Engineer: The target is Putative Ferredoxin: MTQGVTITVTGFGEIQAQEGERLVLALERGGVDMLHRCGGVARCTTCRVSFDEGEPDAMTVAEYDKLTEKGLLGTARLSCQIECAQGMSVTPLQTASSSGLEPGKAPAENIEPEPQWTTRPGSSTEG

The starting nanobody, numbered sequentially along the chain, is: EVQLLESGGGEVQPGGSLRLSCAASGFTGEIDKMSWYRQAPGKQREWVSTINSRGYINYAESVKGRFTISRDNAKNTLYLQMSSLRAEDTAVYYCAAVIFDYRIGYSELYWGQGTLVTVKP

Analyst: All structures and effects on binding here are a model's predictions, plausible but not measured.

Engineer: What does K33->A in the binder's CDR1 do?

Analyst: Predicted binding is reduced. The lysine hydrogen-bonds to target S50 and the backbone of F51, and rests against T75. Alanine has neither the reach nor the amino group for this, which probably explains why the variant cannot be placed reliably on the target. The start remains the working design.

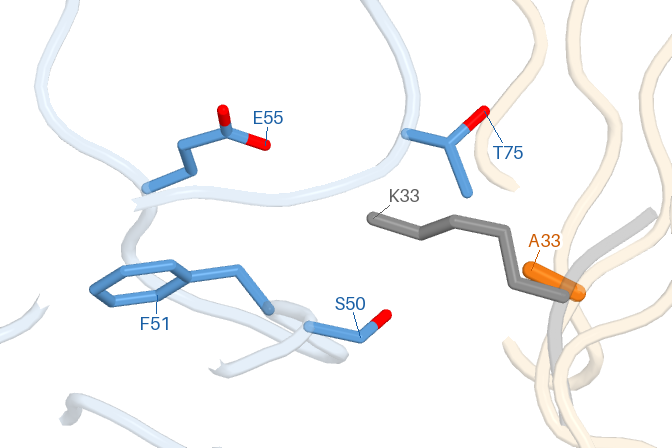
K33->A laid onto the earlier design's pose, with the old side chain gray, the new one orange, and target S50, F51, E55 and T75 blue. These views use one predicted model apiece and draw its polar contacts as dashes; some don't hold up in repeat predictions, and the text doesn't count them.

Engineer: And Y106->L in CDR3?

Analyst: Predicted affinity falls. The tyrosine lies against target F12, T95 and S98 and hydrogen-bonds to S97, whereas the leucine variant has no dependable binding geometry. Leucine keeps hydrophobic bulk, so the flat ring, the hydroxyl or both seem to matter.

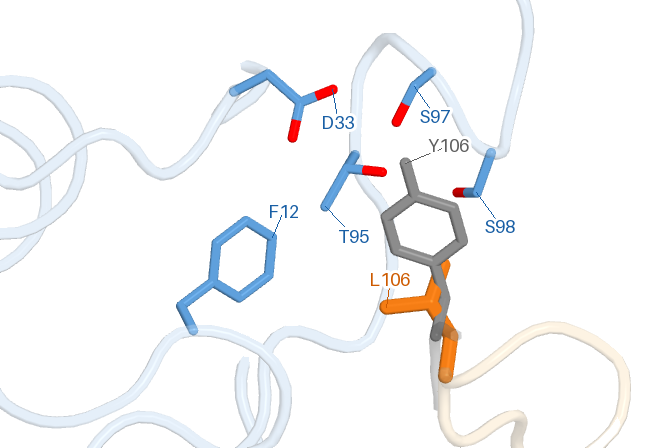
Y106->L with target F12, T95, S97 and S98.

Engineer: How about S35->K/S107->G, in CDR1 and CDR3?

Analyst: The modelled interaction gets weaker. Binder S35 hydrogen-bonds to target T75, while S107 only grazes target T10, T91, P92 and L93. After the swaps, the arrangement of the complex is uncertain. Lysine may be too long for the serine's space, and glycine may loosen the loop, but their effects cannot be separated.

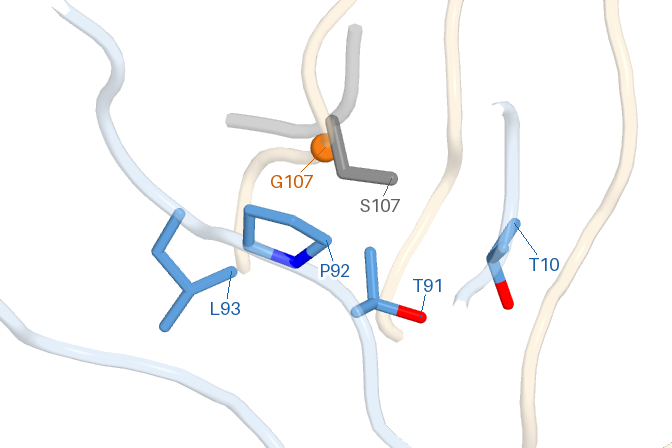
S107->G with target T10, T91, P92 and L93.

Engineer: What about S35->H alone?

Analyst: It is computed to be unfavorable. No trustworthy complex emerges to show whether histidine could replace the hydrogen bond to target T75. Histidine and lysine are both much larger than serine, so I infer that this position suits a small polar side chain.

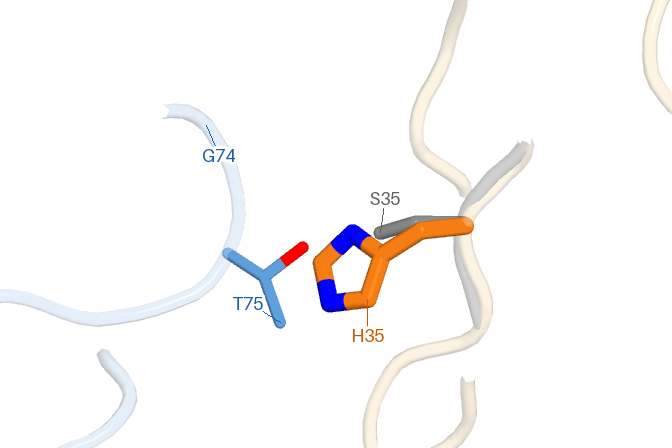
S35->H laid onto the earlier design's pose, with target G74 and T75.

Engineer: In CDR2, how does N58->M fare?

Analyst: Predicted binding is reduced. The asparagine only brushes target R120 and G122, so its contacts do little to explain this, and the methionine variant's placement is unclear. A longer, nonpolar side chain may be a poor match for this largely polar target loop.

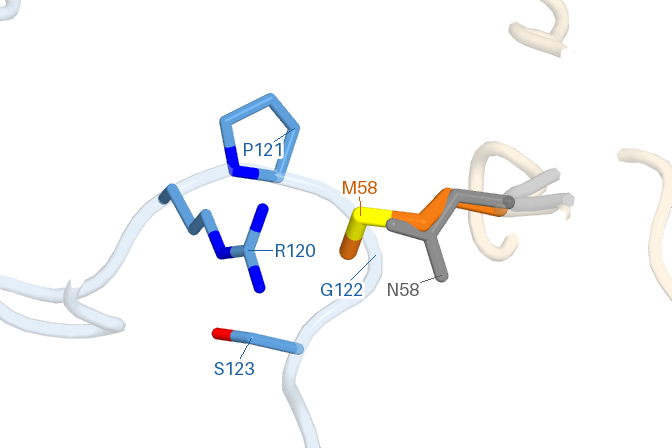
N58->M with target R120, P121, G122 and S123.

Engineer: What happens with R54->N/Y56->F, both in CDR2?

Analyst: Predicted affinity falls. Binder R54 lies along target E53 and forms a salt bridge with it, while Y56 has only marginal contact with target D52 and E53. The variant has no well-defined position on the target. Losing the positive charge is a plausible cause, though the tyrosine hydroxyl disappears at the same time.

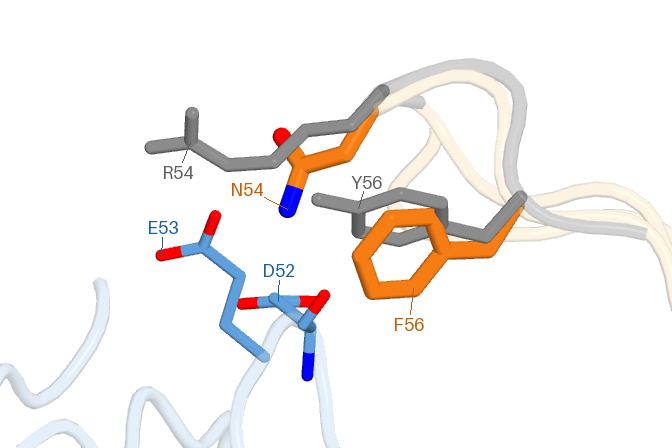
R54->N/Y56->F laid onto the earlier design's pose, with target D52 and E53.

Engineer: And S107->D in CDR3?

Analyst: The swap is computed to be unfavorable. The serine skims target T10, T91, P92 and L93, none of which offers a positive charge. Aspartate might have to shed water there without gaining a partner, though the variant's structure is too uncertain to confirm that.

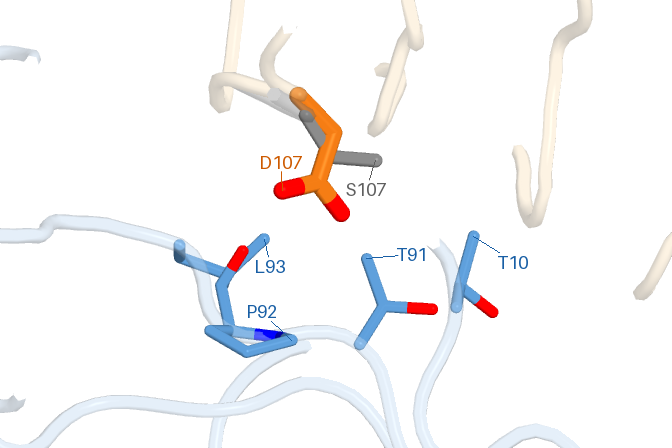
S107->D laid onto the earlier design's pose, with target T10, T91, P92 and L93.

Engineer: Back in CDR2, what does N58->D give?

Analyst: A weaker modelled interaction. With target R120 near the asparagine, one might expect aspartate to gain a salt bridge, but no reliable complex is predicted. The contacts leave the cause open. Since the neutral amide outperforms both methionine and aspartate, its ability to donate hydrogen bonds may matter.

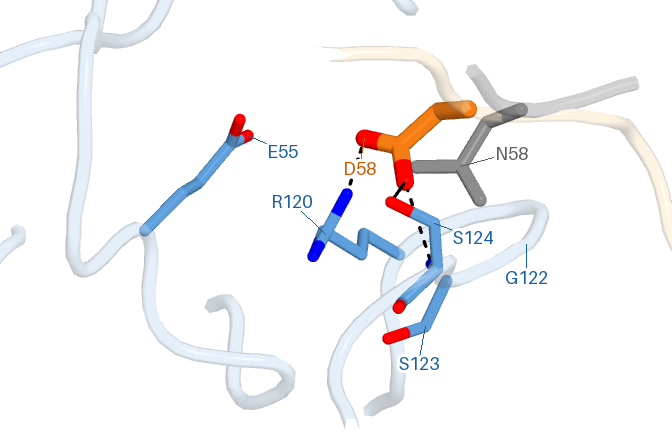
N58->D with target E55, R120, G122 and S123.

Engineer: What does R54->N do by itself?

Analyst: Predicted binding is reduced. Asparagine is short and neutral, so it cannot reproduce the arginine's salt bridge to target E53, and the binder's placement becomes doubtful. This swap could therefore account for the result of R54->N/Y56->F. The working design is still the start.

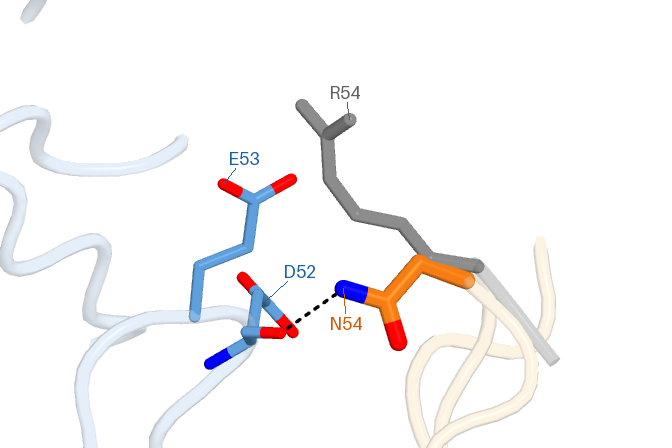
R54->N with target D52 and E53.

Engineer: And R54->K?

Analyst: Predicted affinity rises, and this variant becomes the working design. Lysine keeps both the packing and the salt bridge with target E53. Set beside the asparagine result, that suggests the glutamate is best met by a long, positive side chain. The contacts do not show why lysine outdoes arginine.

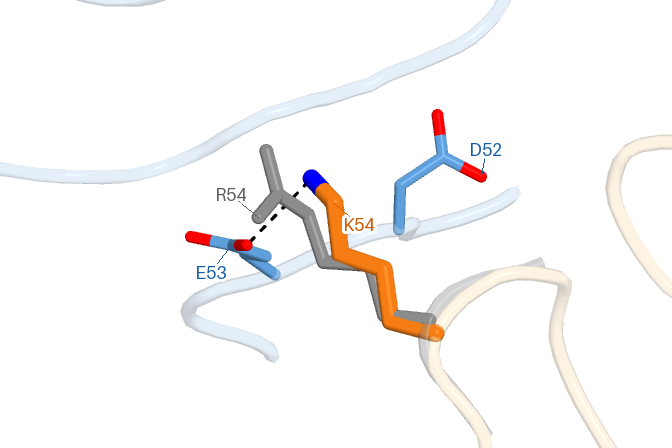
R54->K with target D52 and E53.

Engineer: From there, what about E30->S/Y56->F, in CDR1 and CDR2?

Analyst: The modelled interaction gets stronger, and both swaps join K54 in the working design. Binder position 30 has no consistent target contact before or after. Y56 leans on target E53 in the K54 design, whereas F56 only grazes target D52, so no added contact explains the gain. Removing a negative charge might help binding to an acidic patch, but neither swap can be credited separately.

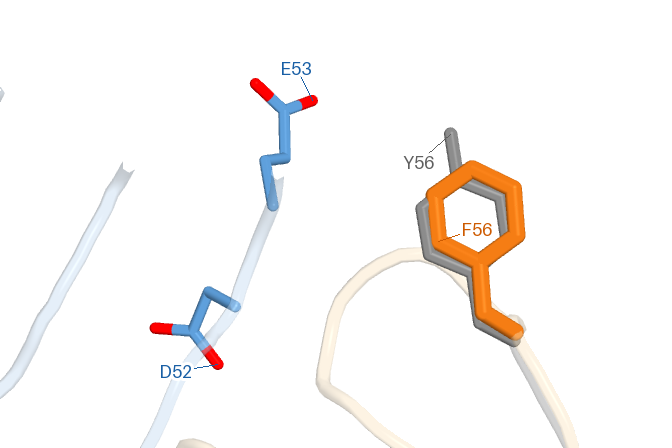
Y56->F with target D52 and E53.

Engineer: How does S107->W in CDR3 compare?

Analyst: Predicted binding is reduced, so the serine stays. Tryptophan packs against target T91 and L93, which serine hardly reaches. Elsewhere, binder D32 gains a hydrogen bond to target S50, binder E108 a salt bridge to R48, and binder L109 packing against L72. However, D32 loses its hydrogen bond to target T91, and framework Y37 loses those to the target backbone at L72 and T75. The large ring seems to shift the interface, trading existing bonds for less useful contacts.

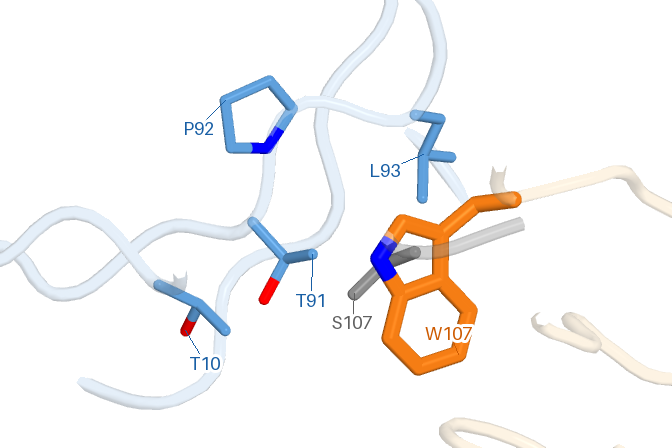
S107->W with target T10, T91, P92 and L93.

Engineer: What does K33->A do in the current working design?

Analyst: Predicted affinity falls sharply. Here the CDR1 lysine forms a salt bridge with target E55, as well as bonding to the F51 backbone and resting on T75. With alanine, there is again no credible bound arrangement. A methyl group presumably cannot replace a side chain that supplies charge, hydrogen bonding and packing together.

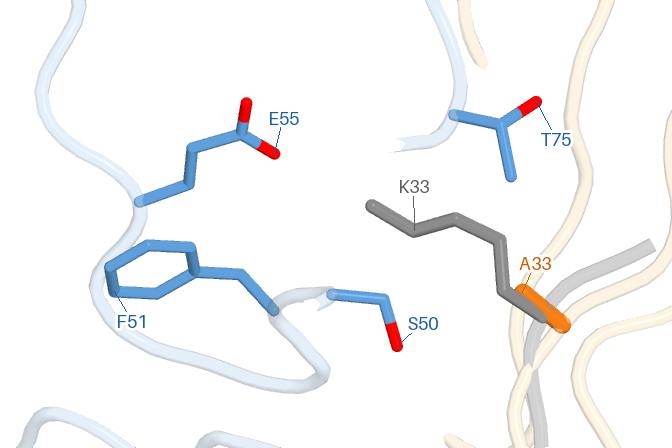
K33->A laid onto the earlier design's pose, with target S50, F51, E55 and T75.

Engineer: And S53->Y in CDR2?

Analyst: It is computed to be strongly unfavorable. Tyrosine presses against target D52, which serine only brushes. Binder K33 gains a hydrogen bond to target S50, and binder Y106 one to the S98 backbone. But K33 loses its salt bridge to target E55, binder D32 its hydrogen bond to T91, and binder F100 its packing on T10. Making room for the ring probably disturbs contacts in both of the other CDRs.

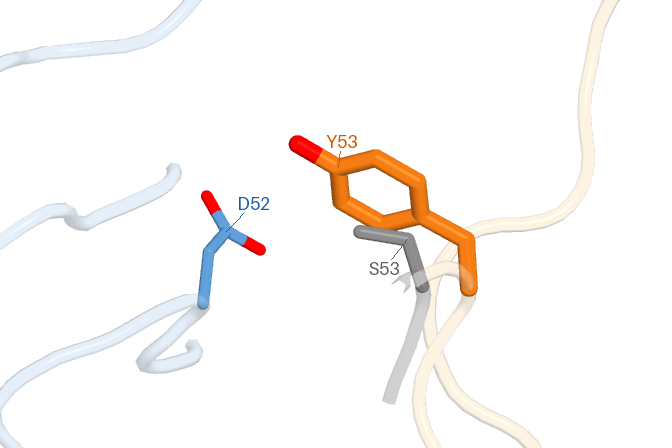
S53->Y with target D52.

Engineer: What about V98->Y in CDR3?

Analyst: The modelled interaction gets much weaker. Valine makes a compact hydrophobic contact with target L93, while the tyrosine variant cannot be positioned with any certainty. The likely reason is that a long aromatic side chain does not fit this space and holds the surfaces apart.

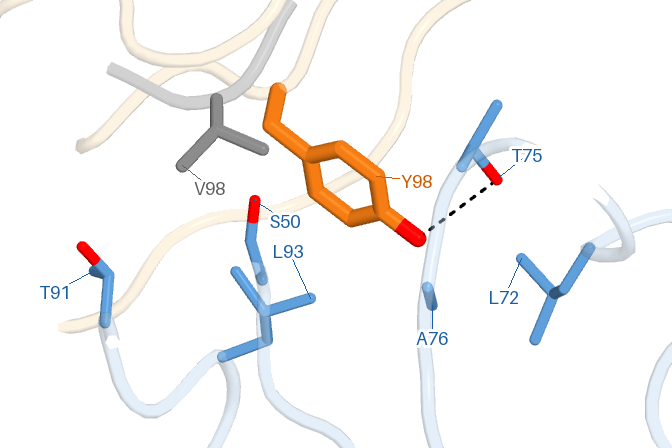
V98->Y with target S50, L72, T75, T91 and L93.

Engineer: How does K33->G in CDR1 fare?

Analyst: Predicted binding is greatly reduced, and the working design stays as it is. Glycine leaves no side chain to reach target F51, E55 or T75, and the complex is poorly defined. Extra backbone flexibility may contribute, but the similar result with alanine points to the missing lysine side chain.

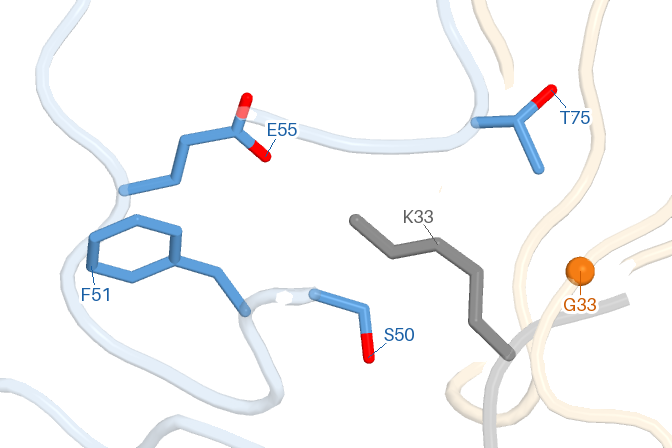
K33->G with target S50, F51, E55 and T75.

Engineer: And N52->T in CDR2?

Analyst: Predicted binding is improved, so T52 enters the working design. The asparagine hydrogen-bonds to the backbone of target D52. Threonine packs against that residue instead, and the backbone of neighboring binder S53 gains a hydrogen bond to it. The compact, branched side chain may let the loop settle more snugly around the aspartate.

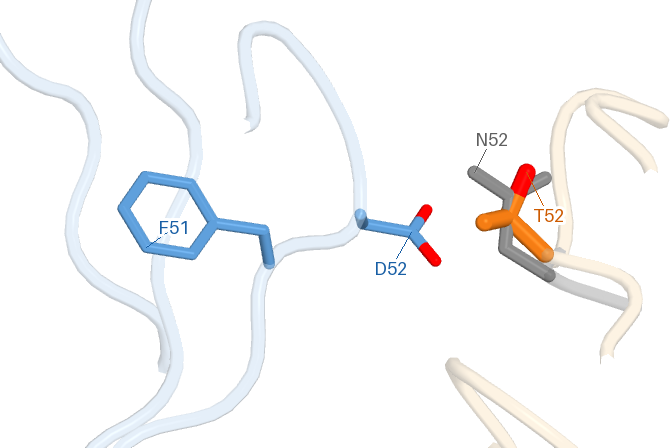
N52->T with target F51 and D52.

Engineer: What does Y59->H in CDR2 do?

Analyst: Predicted binding is essentially unchanged, and the working design keeps Y59. Either ring makes only glancing contact with target G122, which suggests that this position contributes little to the interface.

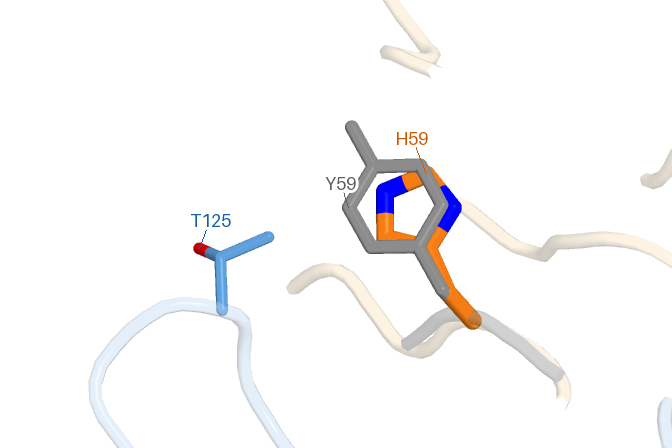
Y59->H with target T125.

Engineer: Which design is best overall?

Analyst: The one carrying E30->S/N52->T/R54->K/Y56->F. Its predicted binding is greatly improved over the start, and its interface is modelled with confidence. Its sequence is: EVQLLESGGGEVQPGGSLRLSCAASGFTGSIDKMSWYRQAPGKQREWVSTITSKGFINYAESVKGRFTISRDNAKNTLYLQMSSLRAEDTAVYYCAAVIFDYRIGYSELYWGQGTLVTVKP

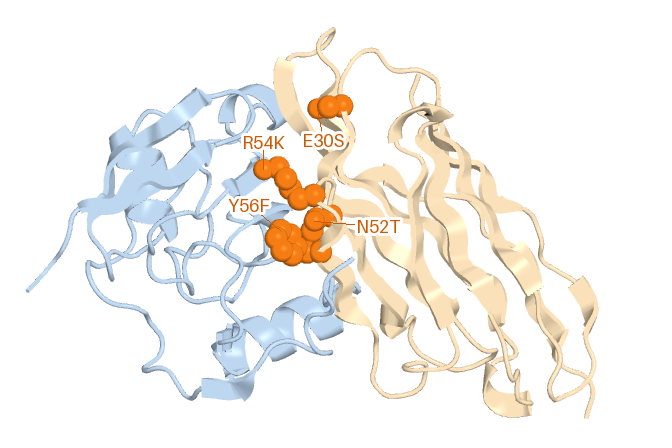
The whole final complex, with the target pale blue, the binder pale orange, and the side chains that differ from the start as orange spheres.

Engineer: So what does this target want from a binder?

Analyst: The predictions favor long, positive side chains facing its acidic stretch, with binder K33 paired to target E55 and binder K54 to E53. Target D52 is best met by small residues, with binder T52 packing against it and S53 hydrogen-bonding to it.

The target loop from G71 to T75 takes hydrogen bonds, many through its backbone, from binder S35, Y37, R45 and T50. Hydrophobic and aromatic side chains supply packing: binder V98 against target T91 and L93, F100 against T10 and G11, Y106 against S98, and W47 against G74, P121 and G122. Among these binder positions, variants probe only 35, 98 and 106, where the predictions favor a small polar residue, a compact hydrophobic one and tyrosine, respectively. They also favor neutral N58, which hydrogen-bonds to target R120 in the final design.

The predictions argue against shortening K33, neutralizing position 54, placing aspartate at 58 or 107, and adding bulk at 35, 53, 98 or 107. A larger side chain can gain contacts here and still lower predicted affinity, apparently by disrupting the bonds already in place.